# Side-chain swaps in a minibinder against a DUF4920 protein

The target is a DUF4920 domain-containing protein from an Acidobacteriota bacterium.

Target sequence: MIRPASQRVLLSLCALLALVPAARAAEETFGAGVTLTEPTPIARLLAEPDAWVGKRVRVEGKVADVCQMKGCWMEVAESAEARIRVKVEDGVIVFPKDATGRQAVAEGVVESISMSREQYVGWMSHLAEEQGKTFDAAQVGDGPFRLLQLRGEGARLE

Starting binder: GEEIRKEMMKKFKGDEEYEFYLKLYKKYAKKMKGDVSPEHFYLMMRLFNSKEEFDEFMEKFLAKQ

Predicted structure:
Amino acid sequence: MIRPASQRVLLSLCALLALVPAARAAEETFGAGVTLTEPTPIARLLAEPDAWVGKRVRVEGKVADVCQMKGCWMEVAESAEARIRVKVEDGVIVFPKDATGRQAVAEGVVESISMSREQYVGWMSHLAEEQGKTFDAAQVGDGPFRLLQLRGEGARLE
Amino acid sequence: GEEIRKEMMKKFKGDEEYEFYLKLYKKYAKKMKGDVSPEHFYLMMRLFNSKEEFDEFMEKFLAKQ
Repeated sequence: MIRPASQRVLLSLCALLALVPAARAAEETFGAGVTLTEPTPIARLLAEPDAWVGKRVRVEGKVADVCQMKGCWMEVAESAEARIRVKVEDGVIVFPKDATGRQAVAEGVVESISMSREQYVGWMSHLAEEQGKTFDAAQVGDGPFRLLQLRGEGARLE
Repeated sequence: GEEIRKEMMKKFKGDEEYEFYLKLYKKYAKKMKGDVSPEHFYLMMRLFNSKEEFDEFMEKFLAKQ
């Protein structure tokens, strides 16, 4: 009876083929990597910025945008409303410019800056120009104008 | 003062980086509306990809006032 032995050999061969690694979905590690085991929700950082300023946190989400100049920042989003910019030191970490849509884990220190309207409009216009976009200053509300970002020290992209 | 200098020095990896920051701070901070603290100016600078980019931004920003 050849069929039982043939099926077992074929199943073993298929199992070996199933072991071909999908290592091409390569995890990329940046900077010091990620050392914190527990993420902090981006929504919590945004809701209570004064409680988090100066603290080292881990955030998770999808890459929503990447610096098209030098790759020195990426935006990590849990949702449309819960997004945070991860800024790294120029030339130390370079995020792939085509990383948008990839899953990200980032670790760094929370920074916050309160801006005047003029500072905020100036910054948003500058950022838009760098990204090949325009910023409509007429849409700017009454404030307060507060930016939150991470001073990034490490990340993983999947 | 000396205390402010010591506190700000902690934010930088070395004297050259601090001296470049200080050059920009002295050049621009007095021209900005309001009392811009060293910490506030430092945080603004960190939004940019480089100190040179920040320098160019500040020239354009103040020219529009």

All structures and binding outcomes here are computational predictions, and none has been measured.

## Helix 3 and the following loop

Trial 1 was Lys11Tyr + His40Gln + Asp55Arg. Of these binder residues, only His40 had steady contacts, packing against the target's Ile113 and hydrogen-bonding to Gln119. The variant outperformed the start in silico and became the parent. Gln40 hydrogen-bonded to the target's Ser114 backbone, Tyr11 grazed Arg151, and Arg55 stayed free. An exposed strand backbone suits an amide partner, though no swap was isolated.

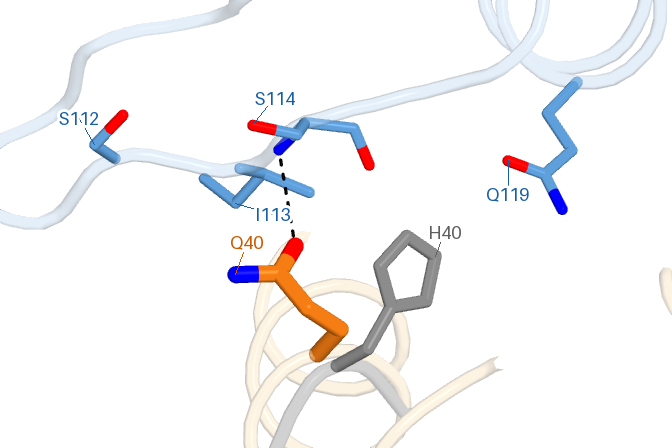
His40Gln near target Ile113, Ser114 and Gln119, with the old side chain gray, the new one orange and target residues blue. These views use one predicted model apiece and draw its polar contacts as dashes; a bond that most other predictions lack is treated as absent in the text.

Trial 2 tried Gln40Arg + Arg46Glu + Leu47Val + Glu53Arg. Besides Gln40's bond, this involved Arg46's salt bridge to target Glu111, Leu47's packing on Trp123 and Leu147, and Glu53's hydrogen bond to His126. The predicted loss was large. The binder docked differently, with Glu46 on target Trp73 and Arg53 paired with Asp65. Charge reversal beside Glu111 and a shorter side chain at 47 plausibly undermined the original fit.

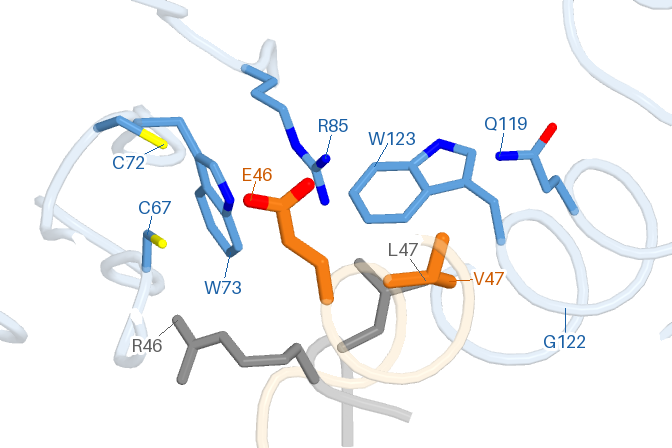
Leu47Val and Arg46Glu overlaid near target Trp73, Arg85 and Trp123.

Trial 3 combined Met44Asp + Phe48Asn + Asn49Lys + Phe61His. Met44 had brushed target Ile113 and Met115, Phe48 had covered Trp123 and His126, Asn49 had bonded to Glu130, and Phe61 had rested on Glu118 and Gln119. This was a far poorer predicted binder. No reliable placement emerged, perhaps because polar groups replaced hydrophobic ones around Trp123 and Ile113.

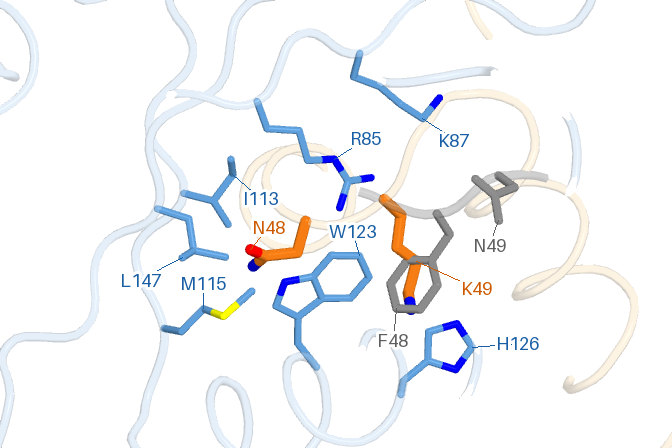
Phe48Asn and Asn49Lys overlaid near target Trp123 and His126.

Trial 4 made Gln40Tyr + Leu43Met + Phe57Thr. Gln40 had held target Ser114, Leu43 had lain against Glu111 and Ile113, and Phe57 had covered Gly122, Trp123 and His126. The computed effect was strongly negative, and docking was uncertain. Threonine probably could not fill the space that a ring occupied over the small glycine.

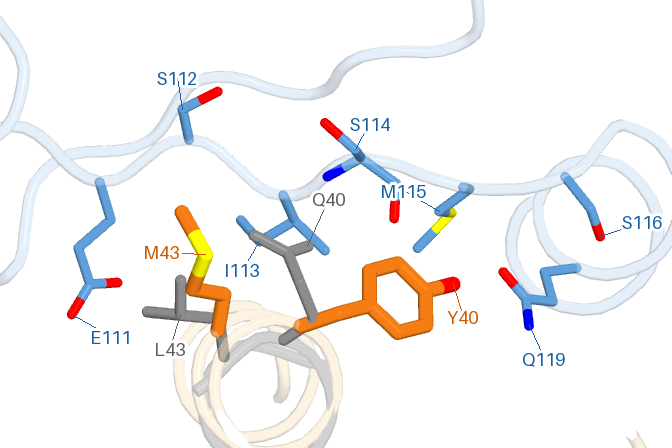
Gln40Tyr and Leu43Met overlaid near target Ile113 and Ser114.

Trial 5 was Met32Tyr + Gln40Tyr + Phe48His, at positions contacting target Gln119, Ser114 and the Trp123/His126 pair, respectively. It underperformed badly in silico. The binder shifted, and none of the new residues held a steady contact. Tyrosine may have been too bulky, or histidine too polar for Phe48's role.

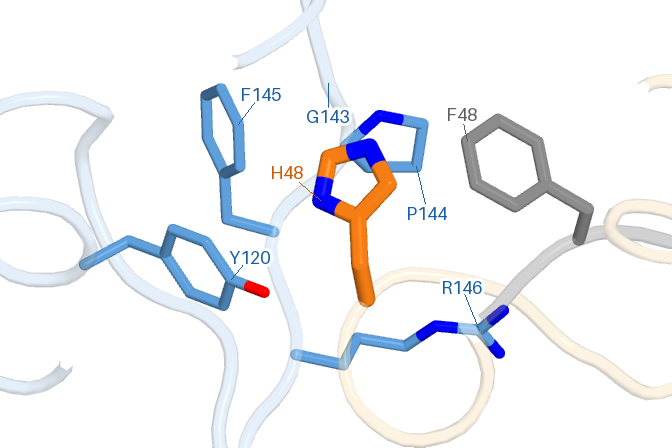
Phe48His overlaid near target Tyr120, Pro144 and Phe145.

## The loop after helix 2 and the central contacts

Trial 6 introduced Phe20Glu + Lys33Gly + Val36Asp + Glu59Leu. Only Val36 had reached the target, lightly, at Gln119. A predicted gain made this the new parent. Gly33 skimmed target Ser116, while the binder's Met32 gained a backbone hydrogen bond to Ser116, Tyr28 packed on Gln119, and Tyr11 bonded to Glu89. Glycine may have let the loop settle closer, but the credit is shared.

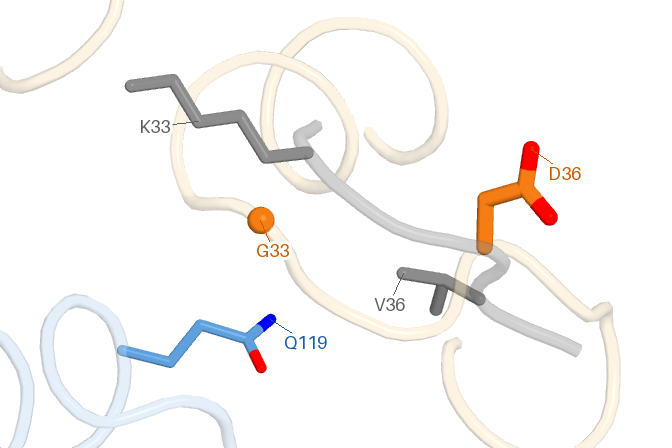
Lys33Gly and Val36Asp near target Gln119.

Trial 7 tested Met32Gly + Arg46Ile + Leu47Phe + Phe61Leu. Met32 had contacted target Ser116, Glu118 and Gln119; Arg46, Glu111 and Arg151; Leu47, Ile113, Trp123 and Leu147; and Phe61, Gly122. It scored far below the parent computationally, without a dependable pose. Removing the salt bridge and crowding the leucine's site were plausible causes.

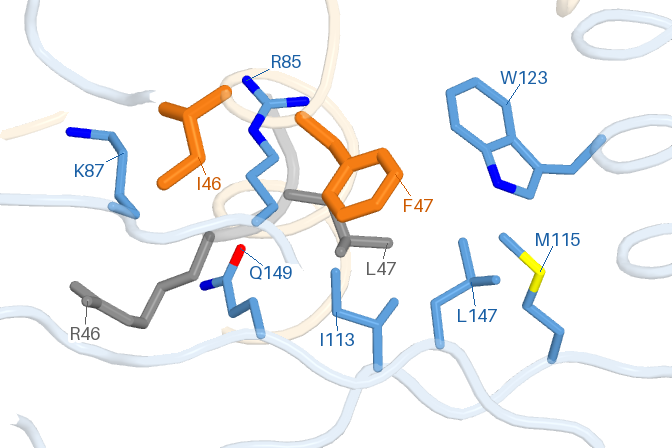
Leu47Phe and Arg46Ile near target Arg85, Trp123 and Leu147.

Trial 8 was Lys10Arg + Met32Tyr + Tyr42Ile + Ser50Glu. Met32 had leaned on target Glu118 and Gln119, while the others had only skimmed Glu89, Glu111, Arg151 or Asp90. Predicted binding fell sharply, and the placement was unresolved. A rigid ring may have fitted poorly at 32, and Glu50 risked repelling target Asp90.

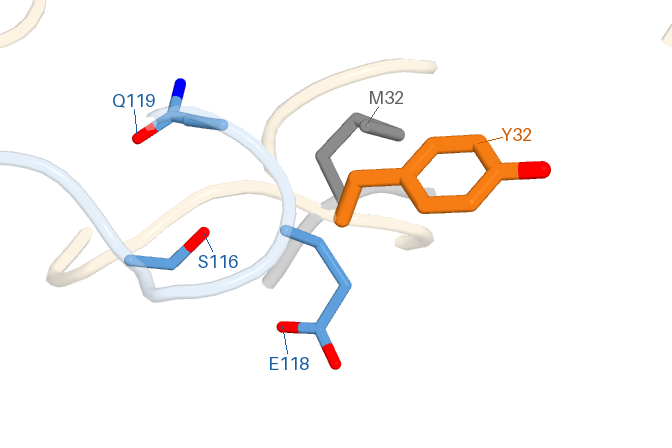
Met32Tyr overlaid near target Ser116, Glu118 and Gln119.

Trial 9 joined Met32Leu + Gly33Tyr + Arg46His, altering the loop beside target Ser116 and the partner of Glu111. The variant was a much poorer predicted binder, with no trustworthy pose. Histidine, shorter and mostly neutral, was unlikely to sustain the salt bridge, and tyrosine may have strained the loop.

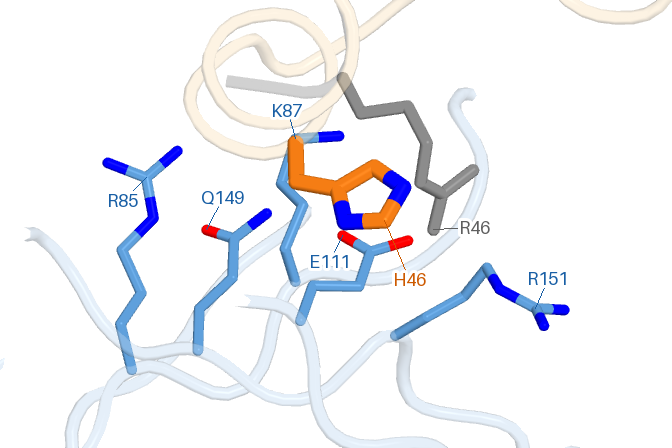
Arg46His overlaid near target Glu111 and Arg151.

Trial 10 used Asp35Glu + Leu43Ala + Phe57Met. Asp35 had grazed target Gln119, Leu43 had packed on Glu111 and Ile113, and Phe57 on Gly122, Trp123 and His126. A large predicted loss followed, with no settled docking. As in trial 4, positions 43 and 57 changed together, so lost packing at either could explain it.

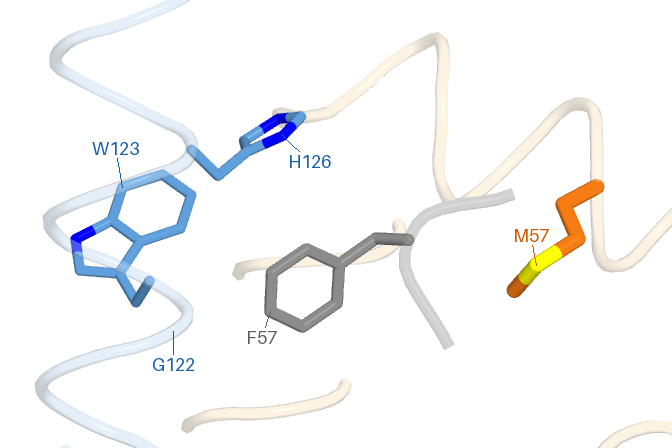
Phe57Met overlaid near target Gly122, Trp123 and His126.

## Helix 4 and the surrounding loops

Trial 11 comprised Leu22Ser + Gly33Lys + Asp36Ile + Glu53Asp. Gly33 had skimmed target Ser116 and Glu53 had bonded to His126, while the others lacked steady partners. It underperformed the parent in silico. Asp53 kept its hydrogen bond, but the Tyr11, Tyr28 and Met32 contacts gained in trial 6 disappeared. That suggested positions 33 and 36 influenced how the loop sat.

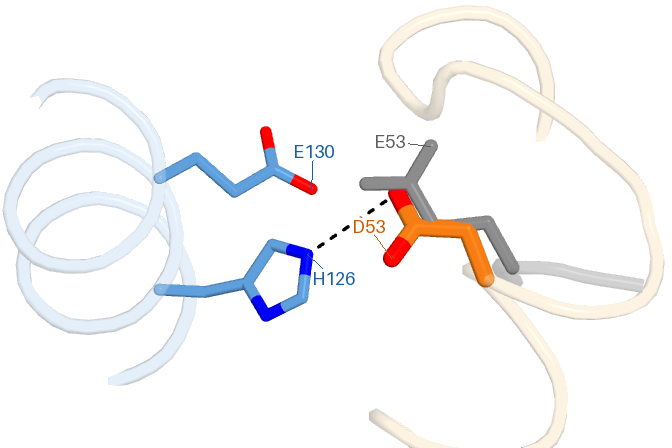
Glu53Asp near target His126 and Glu130.

Trial 12 was Tyr25Lys + Gly34Leu + Lys60Ser. Tyr25 and Gly34 had lightly touched target Gln119, and Lys60 had brushed His126 and Glu129. The predicted effect was strongly negative. Leu34 grazed Gln119, but the binder's Met32 lost its Ser116 bond and Gln119 packing, and Tyr11 released Glu89. The loop may have depended on glycine's flexibility at 34.

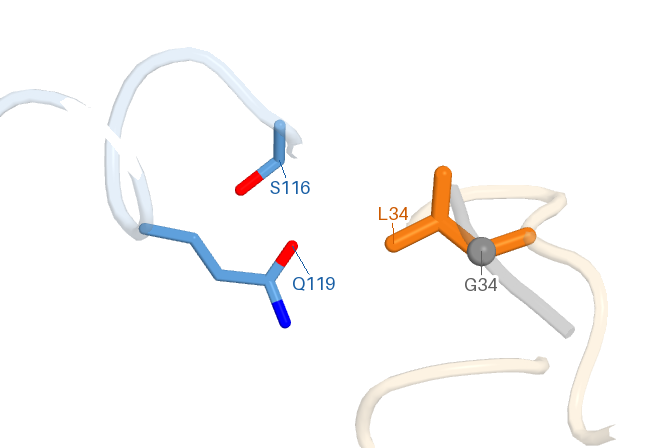
Gly34Leu overlaid near target Ser116 and Gln119.

Trial 13 tried Gly33Asp + Arg46Gln + Asn49Leu + Glu53Tyr, at positions touching target Ser116, Glu111, Cys72 and His126, respectively. Its computed result fell far below the parent's, and no convincing pose formed. Glutamine could not supply the charge for Glu111, though the other swaps may also have contributed.

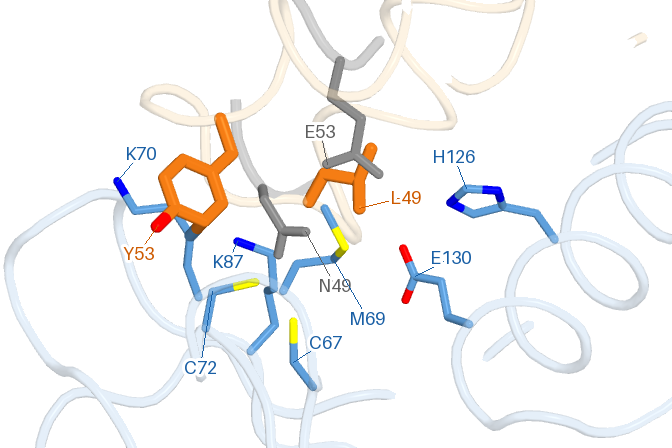
Asn49Leu and Glu53Tyr near target Cys72, His126 and Glu130.

Trial 14 made Ile4Ala + Phe41Met + Glu53Asp. Only Glu53 had engaged the target, bonding to His126 near the like-charged Glu130. Predicted binding was essentially unchanged, and the parent stayed. None of the new residues made steady contact, suggesting that the His126 hydrogen bond was dispensable.

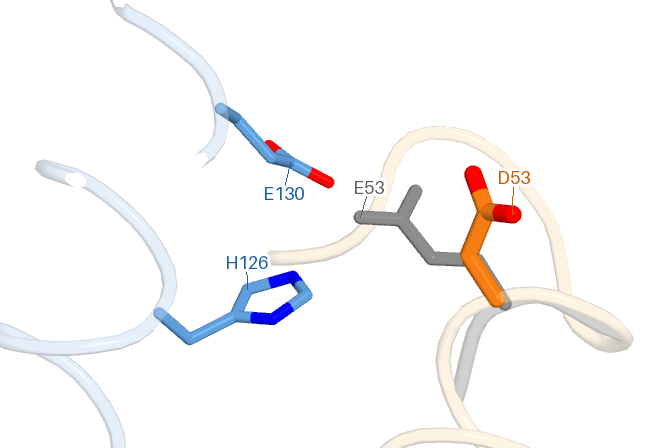
Glu53Asp beside target His126 and Glu130.

Trial 15 combined Lys10Met + Tyr42Trp + Leu47Met + Phe48Asp. Lys10 and Tyr42 had been marginal contacts, whereas Leu47 and Phe48 had both packed on target Trp123 and made backbone bonds to Arg85 and Lys87, respectively. The predicted loss was severe, and docking became unreliable. Burying aspartate against an aromatic surface was probably costly.

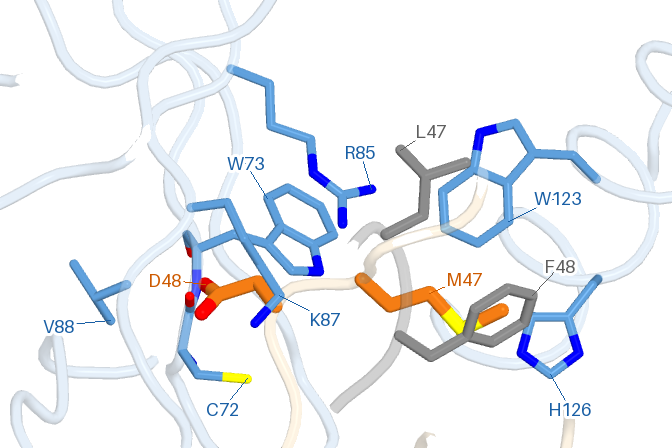
Leu47Met and Phe48Asp overlaid near target Arg85, Lys87 and Trp123.

Trial 16 was Tyr28Thr + Asn49Arg + Glu53Lys, whose original residues had packed on target Gln119, Cys72 and His126, respectively. It underperformed by a wide margin in silico. Arg49 formed a salt bridge with target Glu130, but Thr28 lost contact, and the binder's Phe57 came off Trp123. The new charge pair apparently could not offset the lost packing.

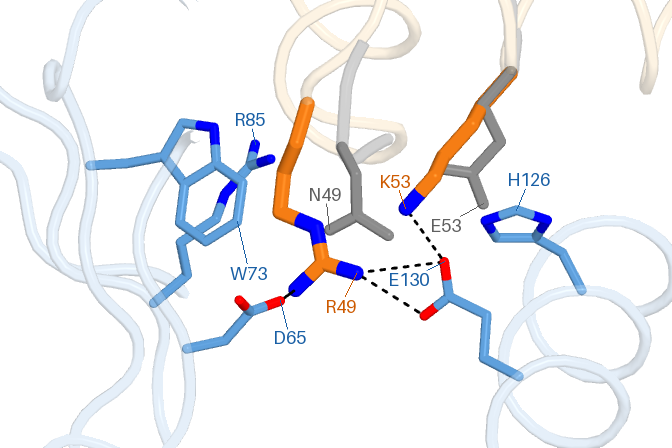
Asn49Arg and Glu53Lys overlaid near target His126 and Glu130.

Trial 17 introduced Gly14Ser + Lys51Leu + Glu53Thr + Phe61Glu. Glu53 had bonded to target His126 and Phe61 had rested on Gly122, while the others had no steady contacts. This better predicted binder became the parent. Thr53 only brushed target His126 and Glu130, and Glu61 grazed Glu118 and Gly122. Removing a negative charge near Glu130 may have helped, but the contacts do not fully explain the gain.

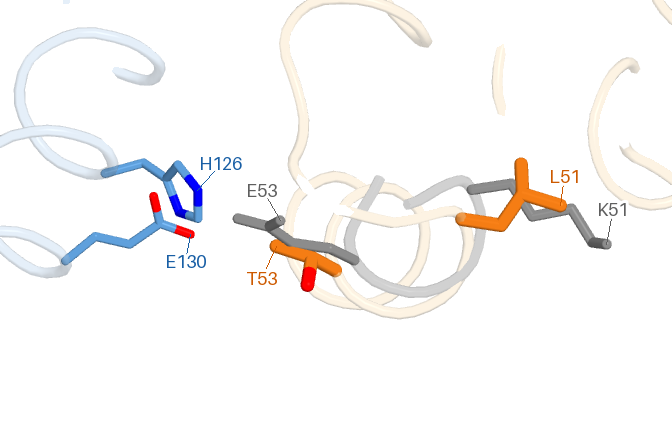
Glu53Thr and Lys51Leu near target His126 and Glu130.

Trial 18 tested Gln40Lys + Arg46Lys + Asn49Arg + Glu61Ile. Gln40 had bonded to target Ser114, Arg46 to Glu89 and Glu111, and Asn49 to Glu130, while Glu61 had been peripheral. The computed effect was strongly negative. The binder shifted, pairing Lys46 with target Asp90 and Arg49 with Asp65, and Leu47 left Ile113. Keeping a positive charge at 46 seemingly did not suffice to hold the pose.

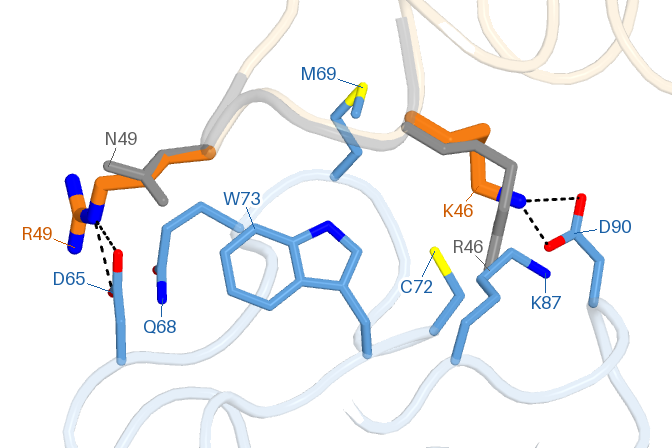
Asn49Arg and Arg46Lys overlaid near target Asp65, Trp73 and Asp90.

## The interface as a whole

The best design came from trial 17 and carried the swaps of trials 1, 6 and 17. It far outperformed the start in silico, with a confidently modelled interface.

Final binder: GEEIRKEMMKYFKSDEEYEEYLKLYKKYAKKMGGDDSPEQFYLMMRLFNSLETFREFMLKELAKQ

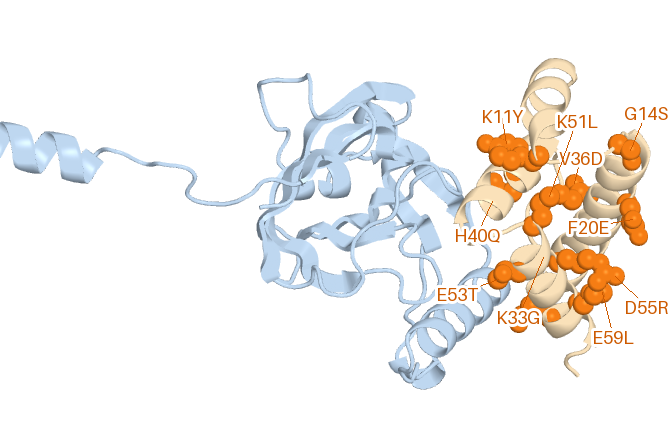
The final complex, with the target pale blue, the binder pale orange and side chains that differ from the start as orange spheres.

The predictions favor a hydrophobic center: the binder's Leu43 and Leu47 against target Ile113, Met44 against Met115, and Leu47, Phe48 and Phe57 around Trp123. Polar partners surround it, with Arg46 bridging target Glu89 and Glu111, Tyr11 bonding to Glu89, Gln40 to the Ser114 backbone, Asn49 to Glu130, and Lys60 pairing with Glu129. They also favor Met32 against target Glu118 and Gln119, followed by glycines at 33 and 34.

Swaps always came in groups, so these preferences are inferences. The predictions argue against polar replacements for Phe48, changes to the central leucines or Phe57, replacing Arg46, and bulky or positive residues at 40, 49 and 53. Positions 53 and 61 left some room, accepting threonine and glutamate.